# Minibinder variants against dihydrodipicolinate reductase

The target was dihydrodipicolinate reductase from Sphaerotilaceae.

Target sequence: MSQQMNWLAAAALVALHGAALAQEFPQGAQAMSAADIRKYIEDKVQDVKLADGTSWRLEYKANGYFFINTSRGFNGSGEWQAEEGKLCGQLRGRERTCNDVRMVNGVMHYKRDSGEIVQFVPK

Starting binder: SQAVENDIRAVEQNMREGREDYAKVQQQLQQAQQRYQQNGTGEDRQVVEDHESGLRLMERNYRLSEERHARLLRLRAAGGTSNTSFSQ

In silico complex, binder last:
């Protein structure tokens, strides 16, 4: 008598673990020029809250360096550039990324590589 | 655990890279200071101030990394687990 059916049913519940869902910018999102992005982020502390409860503290300097501290204990720095519709950054020792940004109701929205859209809230 | 060991390695790498970046910005500050001494413009002074501010943030991040490093070493000694991962 085979007993494998009971164990296969348990395995099906794991398949959806940790899957990230791609998000879309809210309706009414407006394009941001490179100048708009620089004006929004330079020399301000940016607070970001992620859906998983992690928070980021970011600071972007006019000399082209940026700094991040997270609630999970990551403390990083890198170089950044604003491009049309994109905020690009390269953390030390990692690949450069360029992430889409849009303005929605006065708050810059940023699409992570995972597809999660987060808000940069200036202080 | 494996997660704690990975996080210790990552913090130590971050600290090494931070020291390297600090040295580069120090050189850029020295160059900016020389331009300001020679020309005396408000624009040149702003560049000096921008680099000085960047160095202070690098020092702050290095201290936070030292604190995180010490906590991870204690956690490893206690047999705990952690996750410091970050992605853009």
């Amino acid at each position: 008598m085979s007993q494998q059916m009971n164990w296969l049913a348990a395995a099906a519940l794991v398949a959806l673990h940790g899957a990230a869902l791609a998000q879309e910018f809210p309706q009414g999102a407006q394009a941001m020029s490179a100048a708009d992005i620089r004006k929004y982020i330079e020399d301000k502390v940016q607070d970001v809250k992620l859906a998983d409860g992690t928070s980021w503290r970011l600071e972007y300097k006019a000399n082209g360096y940026f700094f991040i501290n997270t609630s999970r204990g990551f403390n990083g720095s890198g170089e950044w550039q604003a491009e049309e519709g994109k905020l690009c950054g390269q953390l030390r020792g990692r690949e450069r990324t360029c992430n889409d940004v849009r303005m929605v109701n006065g708050v810059m929205h940023y699409k992570r590589d995972s597809g999660e859209i987060v808000q940069f809230v200036p202080k | 655990s494996q997660a704690v060991e990975n996080d210790i390695r990552a913090v130590e790498q971050n600290m090494r890279e931070g020291r390297e970046d600090y040295a580069k910005v120090q050189q850029q500050l020295q160059q900016a200071q020389q331009r300001y001494q020679q020309n005396g413009t408000g624009e040149d002074r702003q560049v000096v101030e921008d680099h000085e501010s960047g160095l202070r943030l690098m020092e702050r991040n290095y201290r936070l990394s030292e604190e995180r490093h010490a906590r991870l070493l204690r956690l490893r000694a206690a047999g705990g687990t952690s996750n410091t991962s970050f992605s853009q």

All structures and binding outcomes here were predicted by a computer model's assessment of the interface, and none was measured.

## Step 1: Q88->M

The starting design served as the first parent. Its last residue, Q88, hydrogen-bonded to target T97 and paired backbone to backbone with target D113. With methionine there, predicted binding was weaker. The model could not place this variant reliably, so the cause remained unclear.

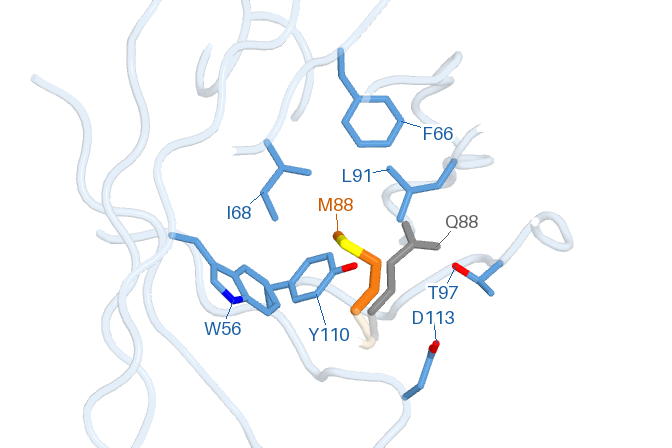
Binder Q88->M near target L91, T97 and D113, with the old side chain gray, the new one orange and target residues blue. Dashes in these pictures mark polar contacts in a single prediction; the description keeps to bonds found in a majority of the models.

## Step 2: S85->E

S85, in the binder's tail loop, had no lasting contact with the target. Glutamate weakened predicted binding. No dependable bound arrangement emerged, and the contacts offered no explanation.

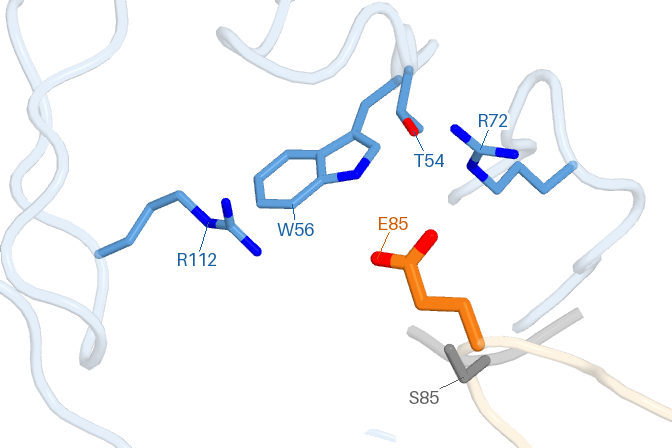
Binder S85->E with target T54, W56, R72 and R112.

## Step 3: E20->M

On binder helix 1, E20 formed a salt bridge with target R92. The methionine variant was predicted to bind more weakly. Its placement was uncertain, but removing a negative partner for the arginine was a plausible cost.

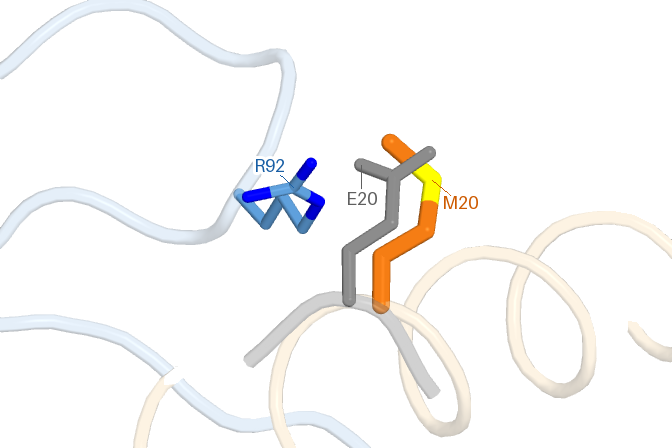
Binder E20->M beside target R92.

## Step 4: D50->E

D50, on binder helix 2, lay close to another negative residue, target D43. Lengthening it to glutamate gave weaker predicted binding and no trustworthy model of the complex. The replacement kept the charge, so any repulsion may have persisted.

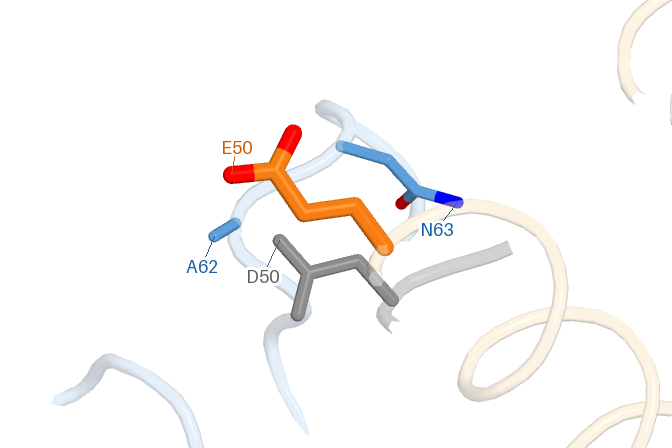
Binder D50->E near target A62 and N63.

## Step 5: R60->L

R60, on binder helix 2, hydrogen-bonded to target N69 while sitting near the positive target R57. Predicted binding fell with leucine, and the binder's position was left in doubt. Losing the hydrogen bond may have outweighed any relief from charge repulsion.

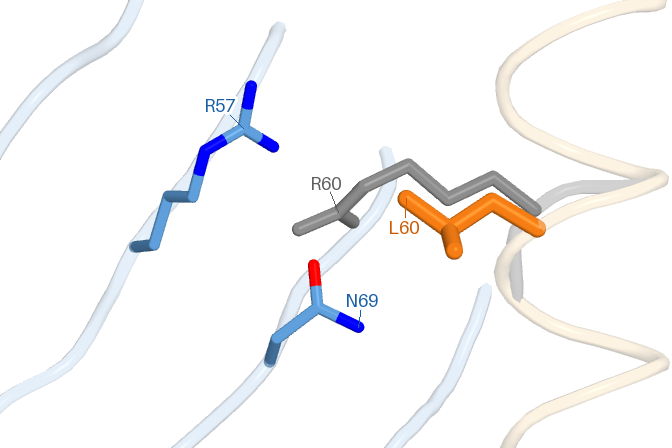
Binder R60->L with target R57 and N69.

## Step 6: E17->Y

E17, on binder helix 1, rested against target R92. Tyrosine made predicted binding far stronger, and this variant became the parent.

Y17 lay against both R92 and G93 of the target. A flat ring probably suited this loop because it could cover the arginine and the exposed glycine backbone. Elsewhere, binder D50 gained contact with target A62, and the backbone of binder L64 hydrogen-bonded to target N75. Hydrogen bonds from binder N14 to target N75 and from binder N83 to target R72 disappeared.

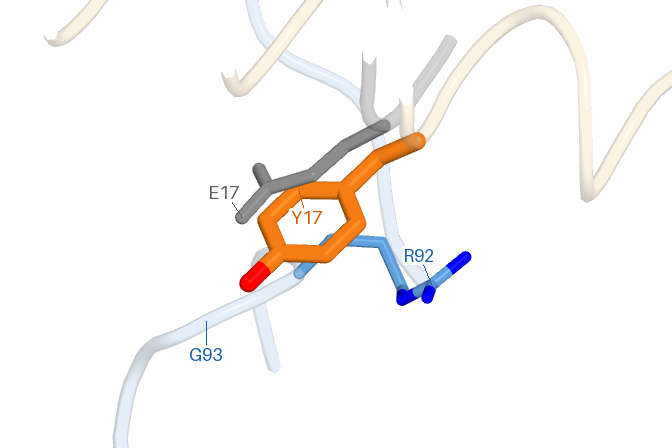
Binder E17->Y beside target R92 and G93.

## Step 7: Y17->K

The binder's new Y17, covering target R92 and G93, was exchanged for lysine. Predicted binding was far weaker, so tyrosine stayed. The model found no convincing placement. Lysine lacked the ring's broad surface and may also have been repelled by target R92.

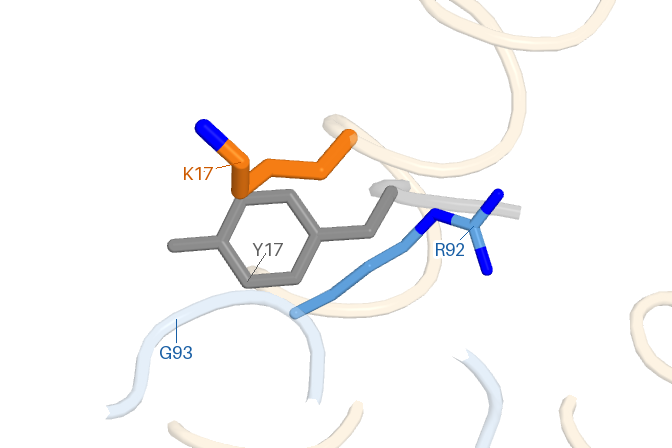
Binder Y17->K beside target R92 and G93.

## Step 8: A10->E and Q28->A

Neither A10 nor Q28, both on binder helix 1, touched the target consistently. Together, the two replacements strengthened predicted binding, and both were carried forward.

Binder E10 leaned on target F74 and formed a salt bridge with target R94, while binder A28 still had no stable contact. The longer reach at position 10 offered a possible explanation, but neither replacement was tested alone, so the gain belonged to the pair.

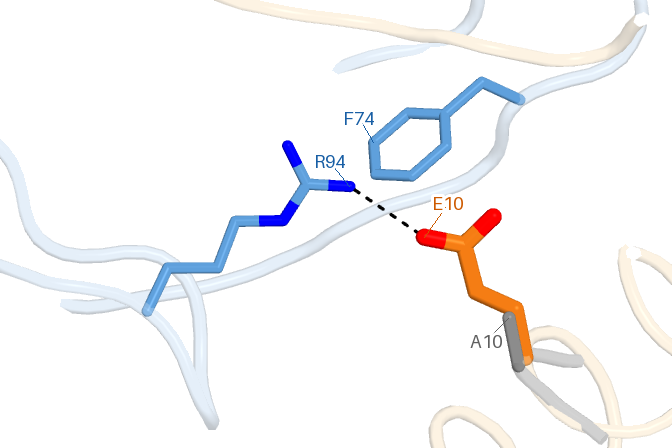
Binder A10->E with target F74 and R94.

## Step 9: S53->T

S53, on binder helix 2, hydrogen-bonded to target K61. Threonine added a methyl group, and predicted binding became far weaker. T53 still touched the lysine, but the hydrogen bond was gone. The branched side chain may have been unable to aim its hydroxyl as serine did.

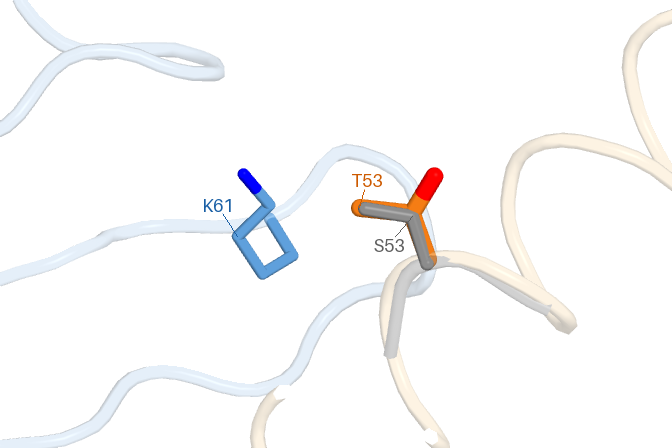
Binder S53->T beside target K61.

## Step 10: R60->F

Binder R60, near target R57 and hydrogen-bonded to target N69, was changed to phenylalanine. The result was much weaker predicted binding. The ring only grazed those residues, and binder N61 lost its hydrogen bond to the backbone of target G76. Taken with the leucine result, this suggested that the site favored a long hydrogen-bond donor over hydrophobic bulk.

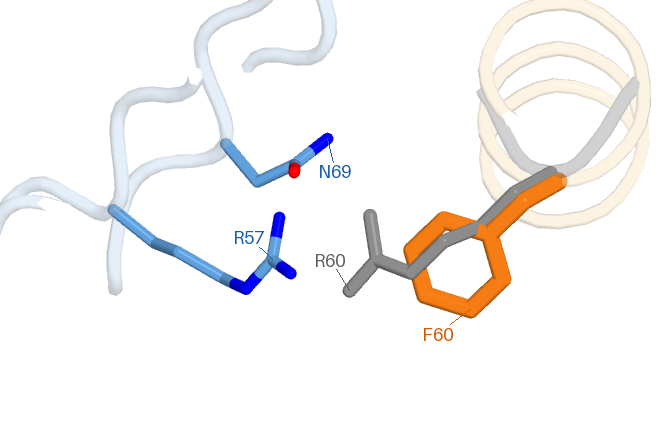
Binder R60->F with target R57 and N69.

## Step 11: Q88->M

In the current parent, the tail residue Q88 touched and hydrogen-bonded to target T97, and its backbone bonded to that of target D113. This time methionine gave stronger predicted binding, and the variant became the parent.

M88 kept the backbone bond and settled against target L91, a plausible hydrophobic match. Binder R60 also gained contact with target R57. The same replacement had weakened predicted binding in step 1, so its effect depended on the rest of the binder. Perhaps the altered helix 1 now held the complex steadily enough for the tail to benefit.

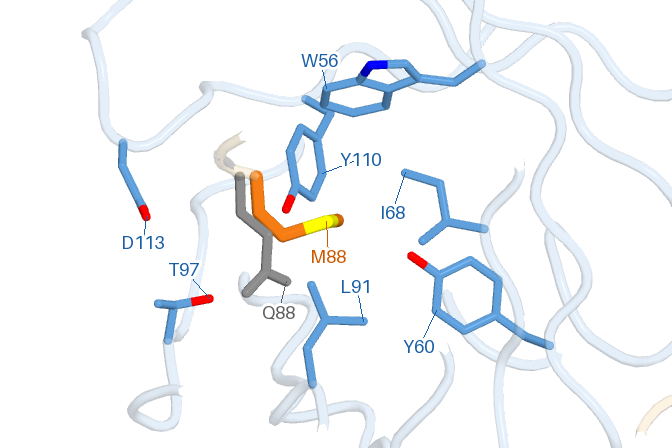
Binder Q88->M among target W56, L91, T97, Y110 and D113.

## Step 12: N14->H

N14, on binder helix 1, only brushed target F74, N75 and R92. Histidine left predicted binding about the same, and the parent was kept. H14 pressed against target F74, but packing was lost between binder D21 and target R92 and between binder M88 and target L91. These changes may have cancelled out.

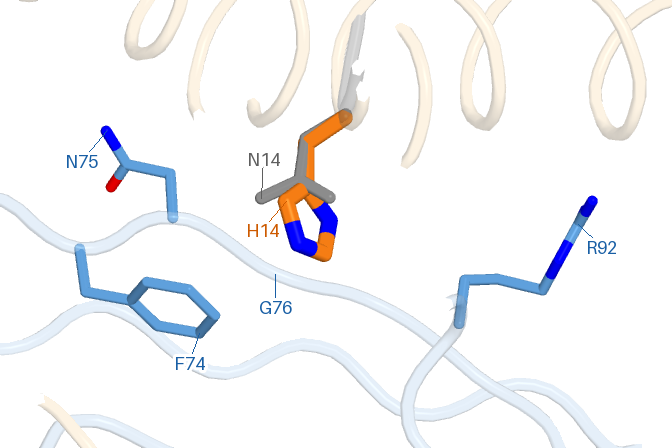
Binder N14->H with target F74, N75, G76 and R92.

## Step 13: R68->E

R68, on binder helix 2, hydrogen-bonded to the backbone of target R72 and lay against target G73. Reversing its charge made little difference to predicted binding, and arginine stayed. E68 kept only the glycine contact, while binder T84 lost its packing with target G73 and F74. The lost interactions apparently contributed little.

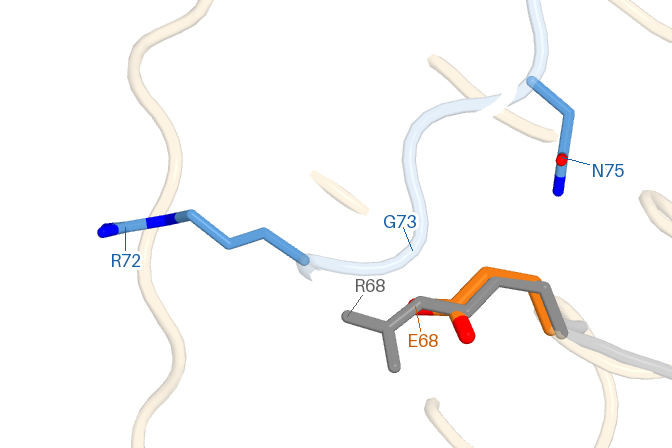
Binder R68->E near target R72, G73 and N75.

## Step 14: K24->E

K24, on binder helix 1, placed a positive charge near target R92. With glutamate, predicted binding was weaker. E24 made only glancing contact with target Y65 and formed no salt bridge, and binder R68 lost its bond to target R72. Crowding another acid beside binder E20 and D21 may have been unfavorable, although the contacts did not establish a cause.

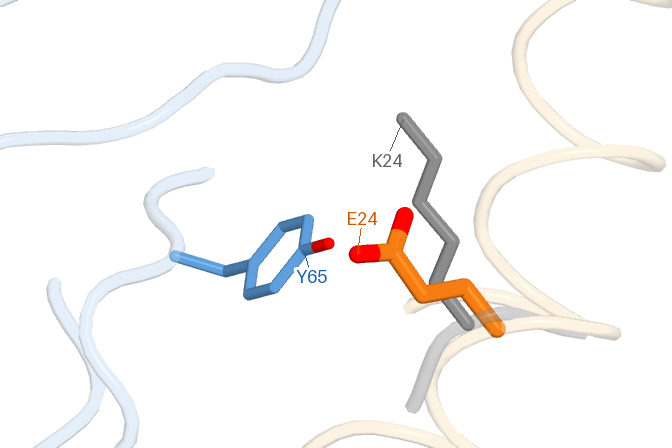
Binder K24->E near target Y65.

## Step 15: N61->Q and L64->M

On binder helix 2, N61 touched target F67 and hydrogen-bonded to target N69 and the G76 backbone. Binder L64 scarcely reached target N69 and N75. Predicted binding was essentially unchanged by the pair, and neither was retained.

Q61 preserved the asparagine's contacts, adding packing with target N75 and a bond to the target I68 backbone. M64 met target N69, while binder R60 lost its packing with target R57. Extra contacts thus did not guarantee a better prediction.

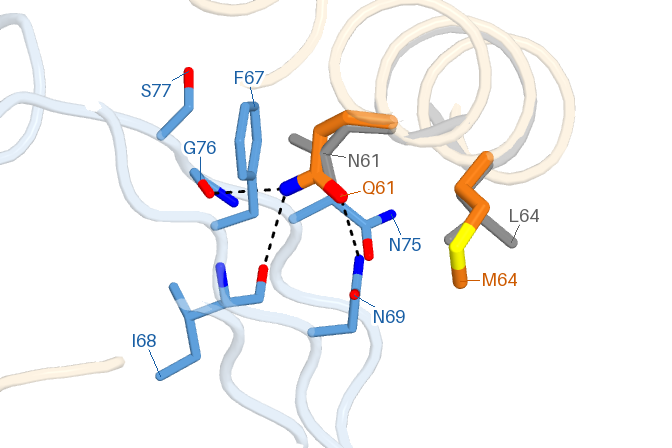
Binder N61->Q and L64->M with target F67, I68, N69, N75 and G76.

## Step 16: E10->V

Binder E10 lay against target F74 and formed a salt bridge with target R94. Predicted binding held roughly level with valine, and the parent kept glutamate. V10 still touched the phenylalanine, and binder N14 regained its bond to the target N75 backbone. The salt bridge therefore seemed dispensable, or its loss was offset.

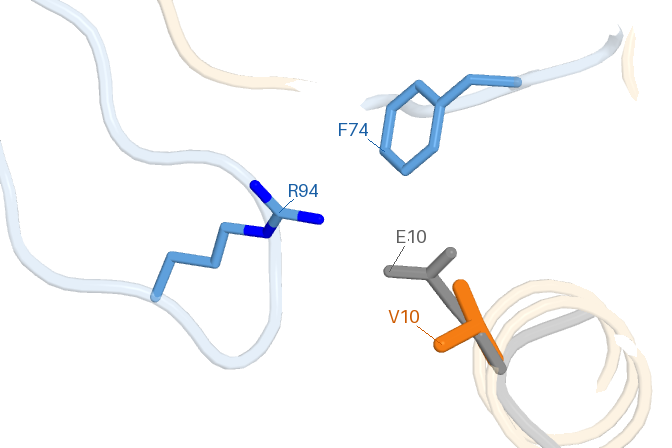
Binder E10->V with target F74 and R94.

## Step 17: N14->D and L57->V

Binder N14 lightly touched target F74, N75 and R92, while L57, on binder helix 2, sat against target E59, K61 and F67. The double replacement gave similar predicted binding and was not adopted.

V57 kept the leucine's partners, suggesting that a smaller hydrophobic residue could serve. D14 skimmed target F74 and N75, and binder R68 lost its bond to target R72.

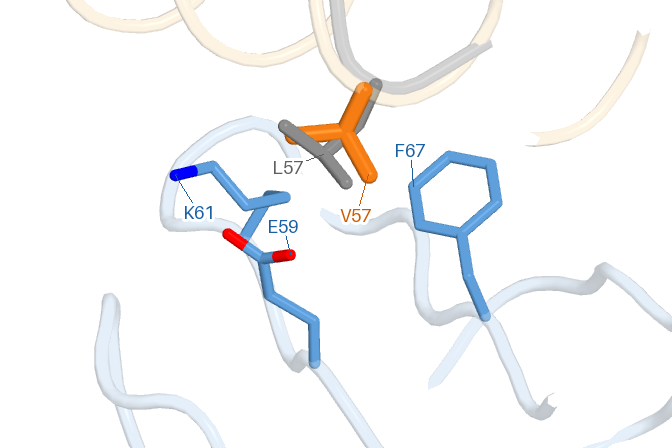
Binder L57->V with target E59, K61 and F67.

## Step 18: Y17->F

Binder Y17 covered target R92 and G93, and phenylalanine removed just its hydroxyl. Predicted binding hardly moved, so the parent stood. F17 made the same contacts. Alongside the glutamate and lysine results, this pointed to the aromatic ring as the useful feature.

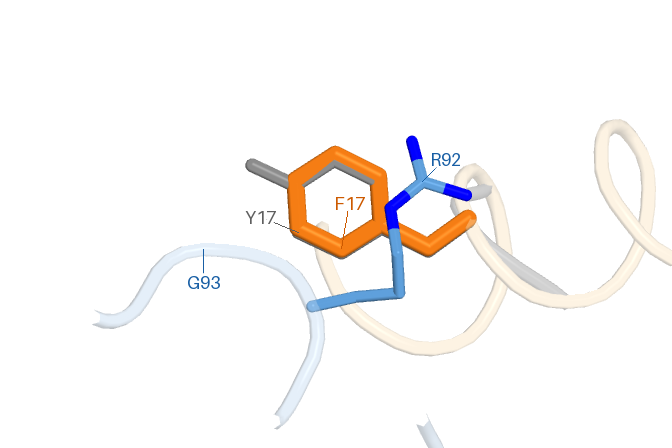
Binder Y17->F beside target R92 and G93.

## Step 19: D21->G

D21, on binder helix 1, nestled against target Y65 and R92 and formed a salt bridge with the latter. Glycine left predicted binding far weaker.

G21 hardly reached target R92, and binder E20 lost its salt bridge to that arginine too. Binder D50 and M58 lost their packing with target A62 and Y65, respectively, although binder L64 gained contact with target N75. The aspartate probably helped seat both helices, and glycine may also have destabilized helix 1.

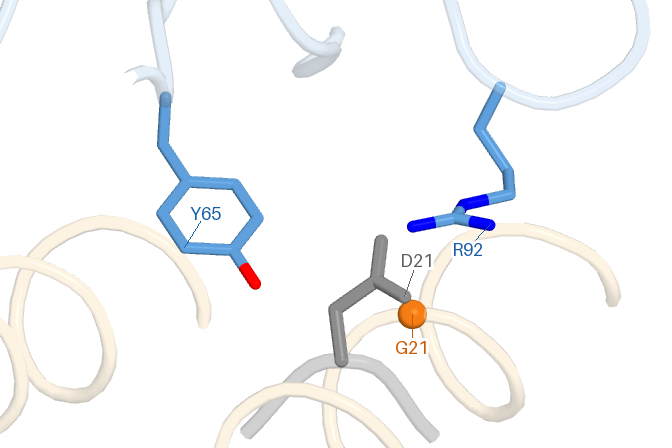
Binder D21->G with target Y65 and R92.

## The final design

The best design was the parent from step 11, carrying A10->E, E17->Y, Q28->A and Q88->M. Its predicted binding was far stronger than that of the start, and its interface was modelled with confidence.

Final binder: SQAVENDIREVEQNMRYGREDYAKVQQALQQAQQRYQQNGTGEDRQVVEDHESGLRLMERNYRLSEERHARLLRLRAAGGTSNTSFSM

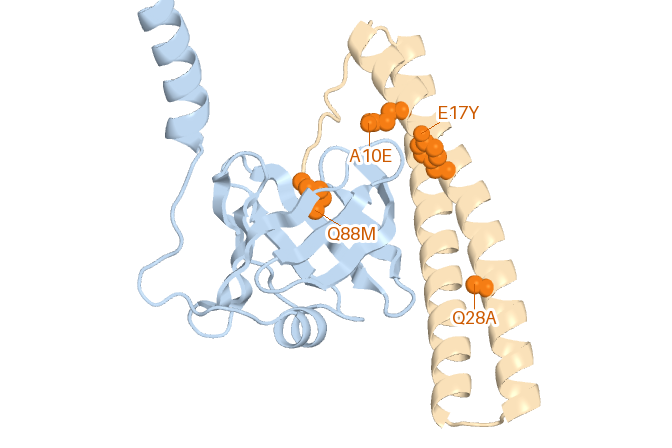
The final complex, with the target pale blue, the binder pale orange and side chains that differ from the start as orange spheres.

## What the predictions favored

On binder helix 1, the predictions favored surrounding target R92 with an aromatic ring at position 17 and acids at 20 and 21. Position 10 accepted glutamate or valine against target F74.

On binder helix 2, they favored serine at 53 for target K61 and arginine at 60 for target N69. Hydrophobic residues at 57 and 58 covered target F67, beside a hydrogen-bonding amide at 61.

In the binder's tail, F86 contacted target W56, I68, T70, F74 and L91, although it was never varied. Methionine at 88 was favored only after helix 1 had changed.

The binder choices to avoid, according to the predictions, were chiefly lysine at 17, glycine at 21, threonine at 53 and phenylalanine at 60. Leucine at 60, methionine at 20 and glutamate at 24, 50 or 85 also weakened predicted binding in the parents where they were tried.